Mutating a minibinder against a bacterial RimI-like acetylase

The binder covers a mixed surface on its target, a bacterial ribosomal protein S18 acetylase RimI-like enzyme. A helix offers nonpolar side chains among charged ones, and nearby loops carry an acidic patch and a largely nonpolar ledge. Two helices of the 88-residue binder lie across this surface.

Target sequence: MTSMPGTVIRMRRSLDGPLSAPAWPEDVRLASFTPLDAREAHALFTAGYANGGGGVGGFDDWWTDLSTDGEYDPTLFFLLRDSEDRLVGAAQCWTSAFVKDLVVHPLWHRRGIGLGLLFHVFASFRERGATAVELKVLRDNPGALSLYGRAGMIVGD

Starting binder: QRPKTPAEKLLELEDKHKVVRTKAREAIAKGEATPEIMAELNAIADEIADQLVIVPVAVMVASGEIDPANVKLSKGGKVNIDQAEAVD

Co-folded model of the target and the binder:
Amino acid sequence: MTSMPGTVIRMRRSLDGPLSAPAWPEDVRLASFTPLDAREAHALFTAGYANGGGGVGGFDDWWTDLSTDGEYDPTLFFLLRDSEDRLVGAAQCWTSAFVKDLVVHPLWHRRGIGLGLLFHVFASFRERGATAVELKVLRDNPGALSLYGRAGMIVGD
Amino acid sequence: QRPKTPAEKLLELEDKHKVVRTKAREAIAKGEATPEIMAELNAIADEIADQLVIVPVAVMVASGEIDPANVKLSKGGKVNIDQAEAVD
């Protein structure tokens, strides 16, 4: 009938040791998140989960839940844009050092965007005093598991 | 007269989104109401969302990585294929 999500795995990166710097292409840059960006970012997250890797729901519910959550902080909503100001990747994180959603634009896959974005997230949370970053991922998502493993994340509790 | 590919359409929509986003940012800086500009911006984002779902499949079909006969669209535009690729 309908596809059910598989087993969810929690992964964790300790921030106590050396952290790698982001190494994305030179024509990619960080941009600030504002409410003007919300629907575009939602579109990217929705597309990233189209093959059953998770889900974010419809825009109105998603934005209401996000923007009214006590852990919402727009400075922890990371956007990457190219030289033409196109959105190439995004990561939305909670103040508890949790990566809620992370998706790379499909035309930008395999160029170090995802790994670089994770390294930026780790550095950002260490600057805020966090000791670790966590996320949840489906066991049936080998691409994401490979990315997170390359970022030094290990399976946690 | 040739129809645009999904990727060409996506890039065009993203360029339009940039233009409208700039107008919205300028209007906000002037203290102006922006409901019409925001509606336009959101409409473009919805079109982007449609193309973002299609583009990975169209690229894989064009490269011969998947057979178009194995591609199935569900109600609501969700694309089902028999393999997943790693995101970077």
């Amino acid at each position: 009938m309908t596809s059910m999500p598989g087993t969810v795995i929690r992964m964790r990166r300790s921030l106590d040791g050396p952290l790698s710097a982001p190494a994305w292409p030179e024509d990619v840059r960080l941009a600030s998140f504002t409410p003007l960006d919300a629907r575009e970012a939602h579109a990217l997250f929705t597309a990233g989960y189209a093959n059953g890797g998770g889900g974010v729901g419809g825009f109105d519910d998603w934005w209401t839940d996000l923007s009214t959550d006590g852990e919402y902080d727009p400075t922890l909503f990371f956007l990457l844009r190219d030289s033409e100001d196109r959105l190439v990747g995004a990561a939305q994180c909670w103040t508890s050092a949790f990566v809620k959603d992370l998706v790379v634009h499909p035309l930008w896959h395999r160029r170090g965007i995802g790994l670089g974005l994770l390294f930026h997230v780790f550095a950002s949370f260490r600057e805020r005093g966090a000791t670790a970053v966590e996320l949840k991922v489906l066991r049936d998502n080998p691409g994401a598991l490979s990315l997170y493993g390359r970022a030094g994340m290990i399976v946690g509790d | 007269q040739r129809p645009k590919t999904p990727a060409e359409k996506l890039l065009e929509l993203e360029d339009k989104h940039k233009v409208v986003r700039t107008k919205a940012r300028e209007a906000i800086a002037k203290g102006e109401a922006t409901p019409e500009i925001m509606a336009e911006l959101n409409a473009i984002a919805d079109e982007i969302a449609d193309q973002l779902v299609i583009v990975p499949v169209a690229v894989m079909v064009a490269s011969g990585e998947i057979d178009p006969a194995n591609v199935k669209l569900s109600k609501g535009g969700k694309v089902n294929i028999d393999q997943a690729e790693a995101v970077d």

All structures and binding outcomes here are computed, not measured. Each mutant is made from and compared with the reference, the best design so far.

1. Leu52 to Ile comes with Lys78 to Ser. Leu52, in the binder's second helix, rests against target Ala43, Leu44, Ala47, His105 and Pro106, while loop residue Lys78 has no steady partner. Is this mutant the better binder? Prediction: no, far worse. The binder shifts, Ile52 loses target Ala43, and Ser78 grazes target Asn51. Isoleucine's branch near the backbone may fit poorly, but neither mutation is tested alone.

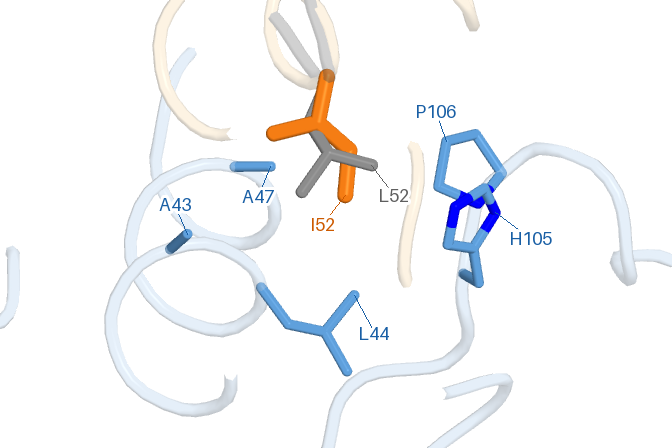
Leu52 to Ile, old side chain gray and new orange, with target Ala43, Leu44, Ala47, His105 and Pro106 in blue. Only one of the repeated predictions is pictured each time, with dashes for its possible hydrogen bonds; some don't hold up in repeat predictions, and the text doesn't count them.

2. Ala49 to Leu comes with Glu85 to Tyr. Ala49, in the second helix, touches target Ala43, and Glu85, in the binder's strand, forms a salt bridge with target Arg110. How should this mutant rank? Prediction: above the reference, so both mutations carry forward. In a shifted pose, Leu49 spans target Ala43, Thr46 and Ala47, and Tyr85 meets target His109. Either larger side chain could help by burying more surface.

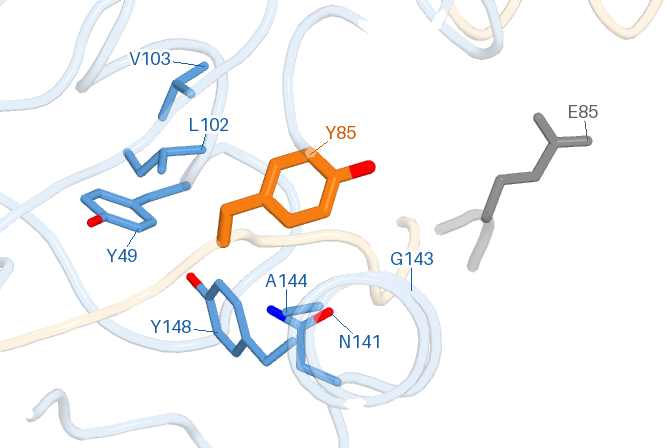
Glu85 to Tyr, with target Tyr49, Leu102, Val103, Asn141 and Tyr148.

3. Ala84 to Thr and Asp88 to Glu alter binder loop residues that have no steady contact in the reference. Should they go into affinity maturation? Prediction: optional, as binding seems unaffected. Thr84 finds no partner, while Glu88 pairs with target Arg150. That salt bridge at the chain's end may be too exposed to add much. The reference stands.

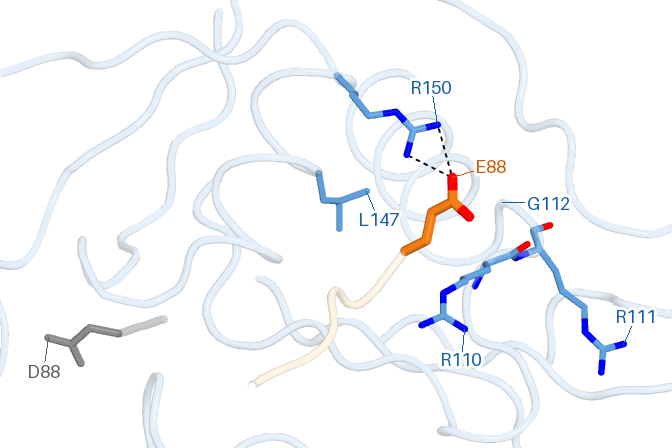
Asp88 to Glu, with target Arg110, Arg111, Leu147 and Arg150.

4. Ala45 to Glu changes a second-helix residue lying against target Arg39. Could you say whether this favors binding? Prediction: no, it is strongly unfavorable. No reliable pose emerges, so contacts cannot explain the loss. Repulsion from nearby target Glu40 is one possibility, at least in this reference.

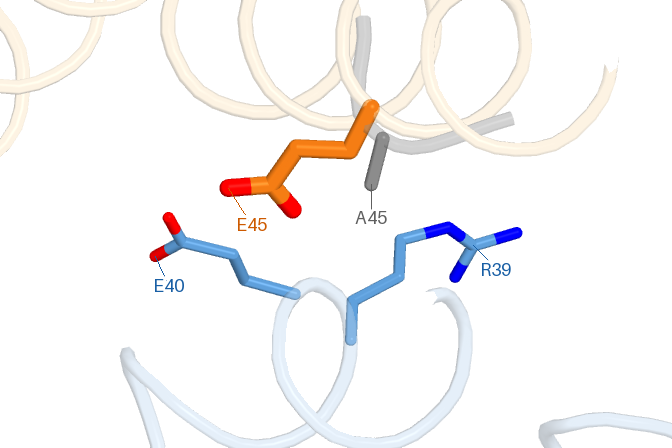
Ala45 to Glu, with target Arg39 and Glu40.

5. Lys18 to Tyr replaces a first-helix residue that lies along target Glu84 and Asp85, forming a salt bridge with the former. Is this the better binder? Prediction: no, far worse. The binder sits differently, and Tyr18 has no lasting contact. The acidic loop probably prefers a flexible, positive side chain to a neutral ring.

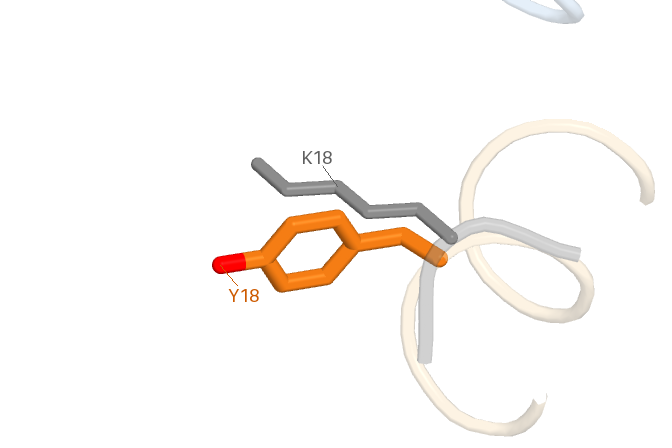
Lys18 to Tyr, with no target residue near enough to draw.

6. Asp88 to Thr changes the binder's last residue, which has no steady partner. Where should this mutant rank? Prediction: level with the reference, which stays. The pose shifts, but Thr88 also remains free, suggesting that this side chain matters little.

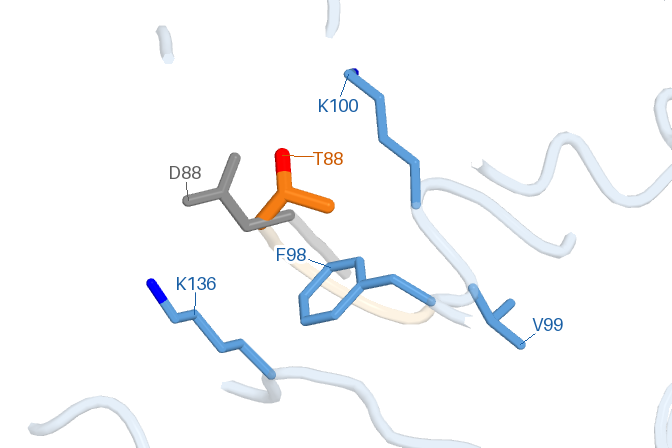
Asp88 to Thr, with target Phe98, Val99, Lys100 and Lys136.

7. Glu14 to Lys reverses a charge in the first helix, where Glu14 leans on target Arg86 and hydrogen-bonds to target His105. Should it go into affinity maturation? Prediction: no, it seems to undermine binding severely. The binder cannot be placed with confidence. Lysine cannot accept a hydrogen bond as glutamate does, and it may repel the arginine.

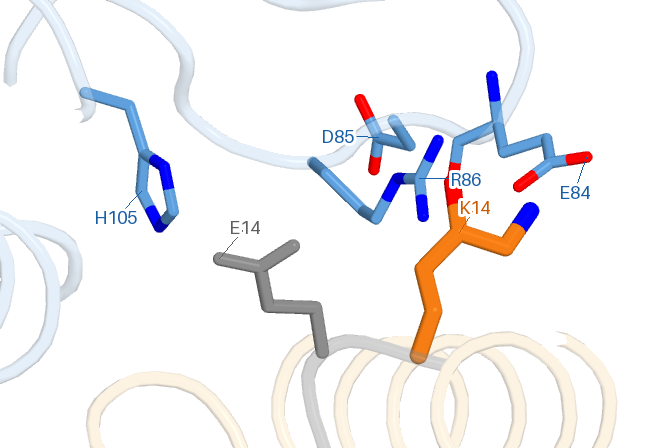
Glu14 to Lys, with target Glu84, Asp85, Arg86 and His105.

8. Glu14 to Lys now comes with Ala86 to Thr. Glu14 engages target Arg86 and His105, while strand residue Ala86 has no steady contact. Would you call the pair favorable? Prediction: no, strongly unfavorable. The pose is again uncertain. The charge reversal is damaging enough alone, and threonine does not rescue it.

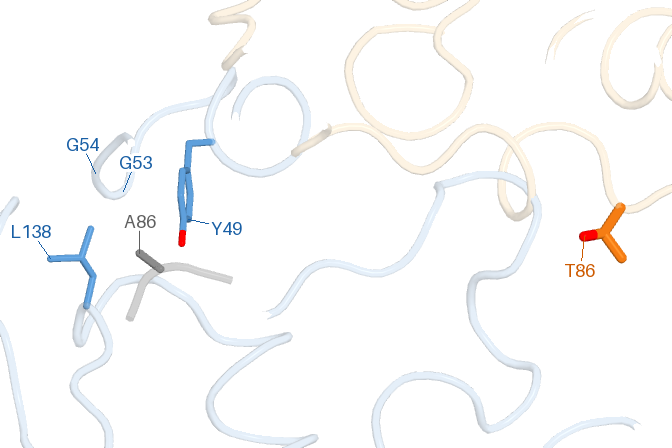
Ala86 to Thr, with target Tyr49, Gly53, Gly54 and Leu138.

9. Ile81 to Lys changes a binder loop residue that touches target Asn51 and makes a backbone hydrogen bond to it. Is this the better binder? Prediction: yes, better, and it becomes the reference. The pose adjusts, Lys81 forms a salt bridge with target Asp69, and binder Gln83 meets target Gly54. The new charge pair plausibly anchors the loop.

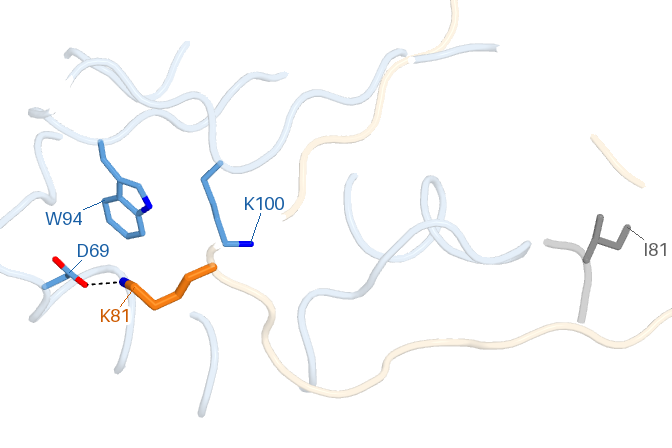
Ile81 to Lys, with target Asp69, Trp94 and Lys100.

10. Lys18 to Tyr returns in the new reference, where Lys18 still lies along target Glu84 and Asp85. How should it rank? Prediction: far below the reference. Tyr18 keeps only target Asp85, and binder Asp15 comes close to target Glu84. Losing the lysine may leave those like charges uncompensated.

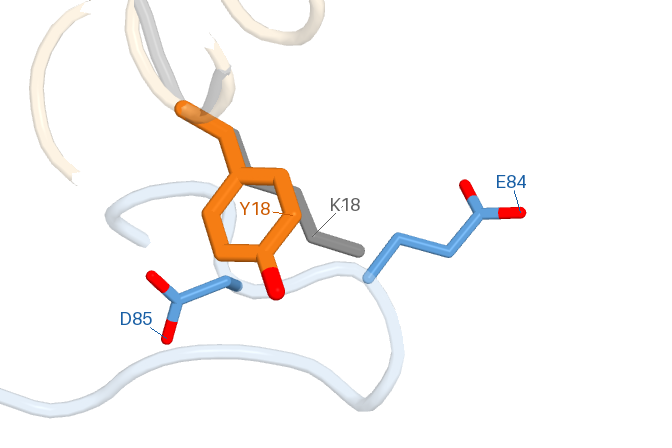
Lys18 to Tyr, with target Glu84 and Asp85.

11. Arg21 to His comes with Val53 to Arg. Arg21, in the first helix, forms salt bridges with target Glu40 and Asp85 and hydrogen-bonds to the latter's backbone. Val53, in the second, covers target Ala47 and Ala50. Should the pair advance? Prediction: no, it seems to weaken binding greatly. The binder adopts another pose, with neither new residue holding a contact. Lost charge pairing, a bulky charge against the alanines, or both could be responsible.

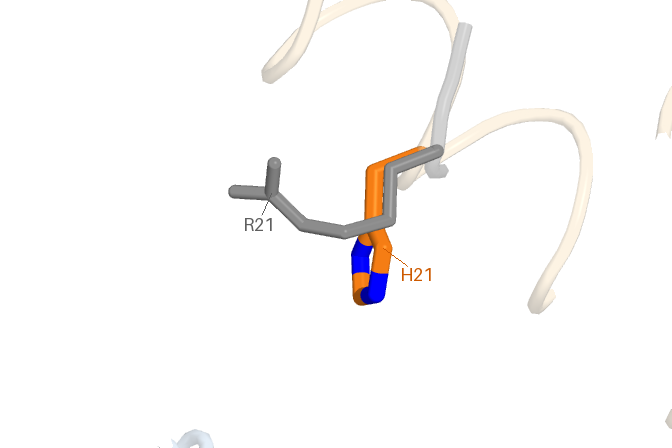
Arg21 to His, with no target residue near enough to draw.

12. His17 to Arg comes with Lys81 to Trp. His17, in the first helix, touches target Glu40, and Lys81 pairs with target Asp69. Could you say whether these mutations favor binding? Prediction: no, they are strongly unfavorable. There is no dependable pose to inspect. Tryptophan cannot keep the salt bridge, but the arginine may share the blame.

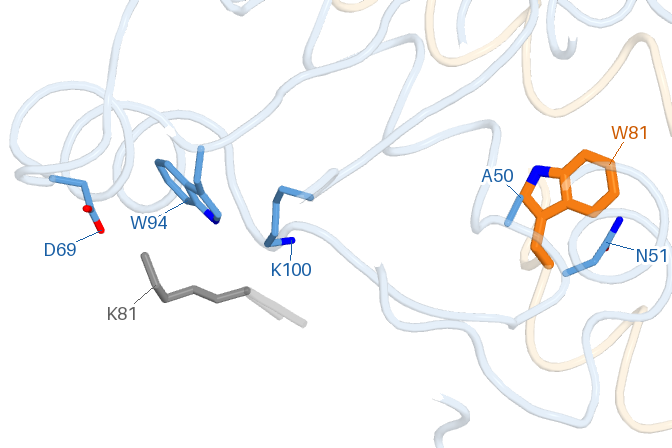
Lys81 to Trp, with target Asn51, Asp69, Trp94 and Lys100.

13. Arg21 to Tyr changes the residue that links target Glu40 and Asp85, close to target Arg81. Is this the better binder? Prediction: no, far worse. Tyr21 lies against target Leu36 and Asp37 and hydrogen-bonds to the aspartate. These contacts apparently cannot replace a positive charge among the acids.

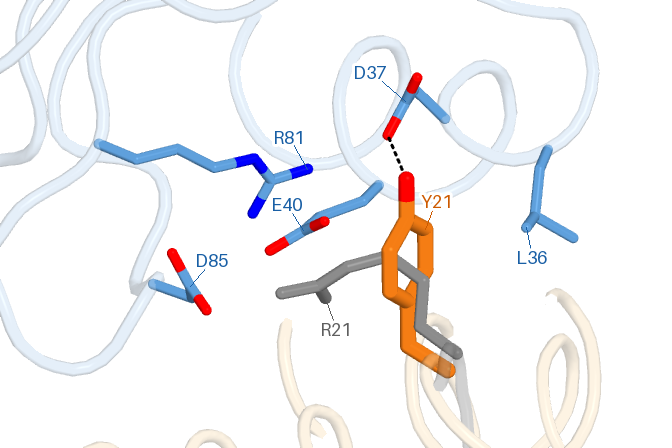
Arg21 to Tyr, with target Leu36, Asp37, Glu40, Arg81 and Asp85.

14. Ser74 to Asn comes with Val87 to Ala. Loop residue Ser74 brushes target Ala50, and strand residue Val87 rests on target His109. Where should this mutant rank? Prediction: level with the reference, which is retained. The pose shifts, Asn74 keeps the glancing contact, and Ala87 has no steady partner. Valine's contact with the histidine therefore seems dispensable.

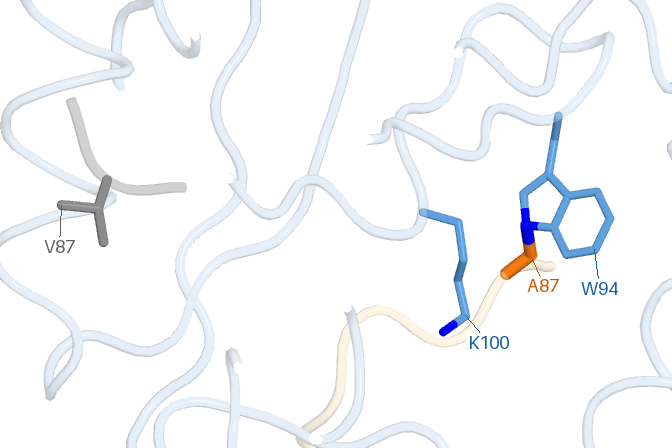
Val87 to Ala, with target Trp94 and Lys100.

15. Tyr85 to Gln changes a strand residue now nestled against target Gly48, Tyr49, Val103 and Asn141, with backbone hydrogen bonds to target Tyr49, Leu102 and Val103. Should it go into affinity maturation? Prediction: optional, as binding seems unchanged, and tyrosine stays. Gln85 keeps the backbone bonds to target Tyr49 and Leu102 and hydrogen-bonds to target Asn141, while binder Val87 pairs its backbone with target Val104. Backbone pairing may matter more here than the ring.

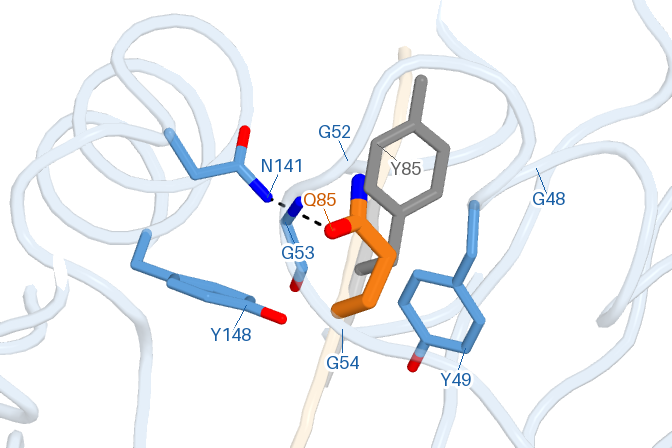
Tyr85 to Gln, with target Gly48, Tyr49, Gly53 and Asn141.

16. Pro56 to Met changes a second-helix residue touching target Pro106. Would you call this favorable for binding? Prediction: yes, favorable, and it carries forward. Met56 keeps that contact and reaches target Ala47 and Gly48, while binder Val59 gains target Pro106 and His109. Methionine probably fills the space between the target's helix and loop, and removing proline may also steady the binder's helix.

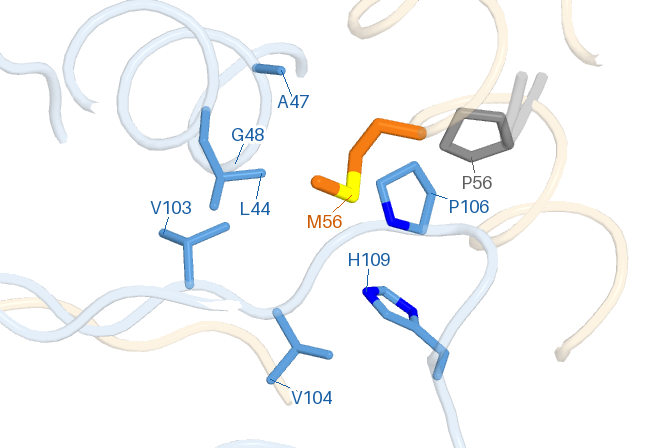
Pro56 to Met, with target Ala47, Gly48, Pro106 and His109.

17. Arg21 to Lys comes with Ala45 to Glu. Arg21 pairs with target Glu40 and Asp85, and Ala45 touches target Arg39. Is this the better binder? Prediction: no, comparable, so the reference stands. Lys21 forms salt bridges with target Asp37 and Glu40, while Glu45 rests on target Arg39 near that same Glu40. Lysine may offset the crowding of acids, but the reference has also changed since mutant 4, so why Glu45 is now tolerated is uncertain.

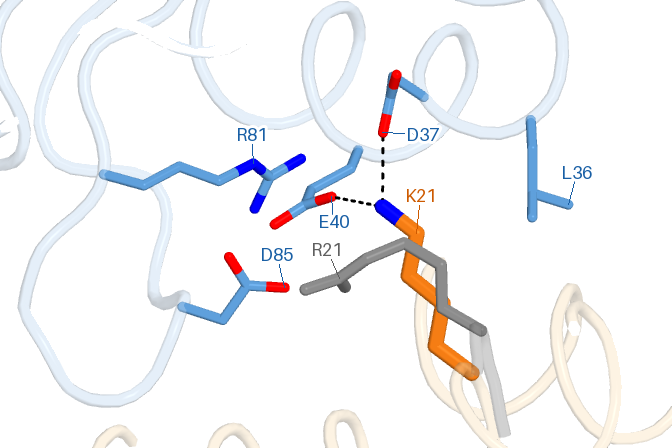
Arg21 to Lys, with target Leu36, Asp37, Glu40, Arg81 and Asp85.

The best design is mutant 16, predicted to bind far better than the start, with a confidently modelled interface. It carries Ala49 to Leu, Pro56 to Met, Ile81 to Lys and Glu85 to Tyr.

Final binder: QRPKTPAEKLLELEDKHKVVRTKAREAIAKGEATPEIMAELNAIADEILDQLVIVMVAVMVASGEIDPANVKLSKGGKVNKDQAYAVD

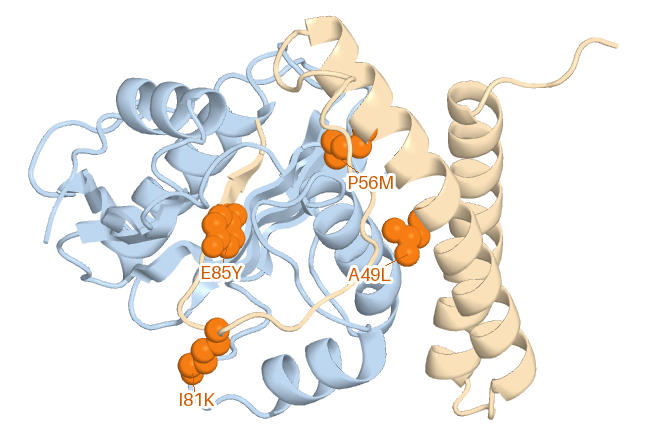
The final complex, with the target pale blue, the binder pale orange and side chains that differ from the start as orange spheres.

On the binder's first helix, the predictions favor matched charges: glutamate at 14 beside target Arg86 and His105, lysine at 18 by the acidic loop, and a positive side chain at 21 near target Glu40. On the second helix, they favor nonpolar Leu49, Leu52, Val53 and Met56 over the surface around target Ala47 and Pro106, though only the methionine is tested alone. Further along, they favor lysine at 81 facing target Asp69, and tyrosine or glutamine at 85 in a strand that pairs with the target's backbone. Binder positions 74, 84, 87 and 88 appear tolerant of the mutations tried. The predictions argue against lysine at 14, tyrosine at 18 or 21, and glutamate introduced alone at 45.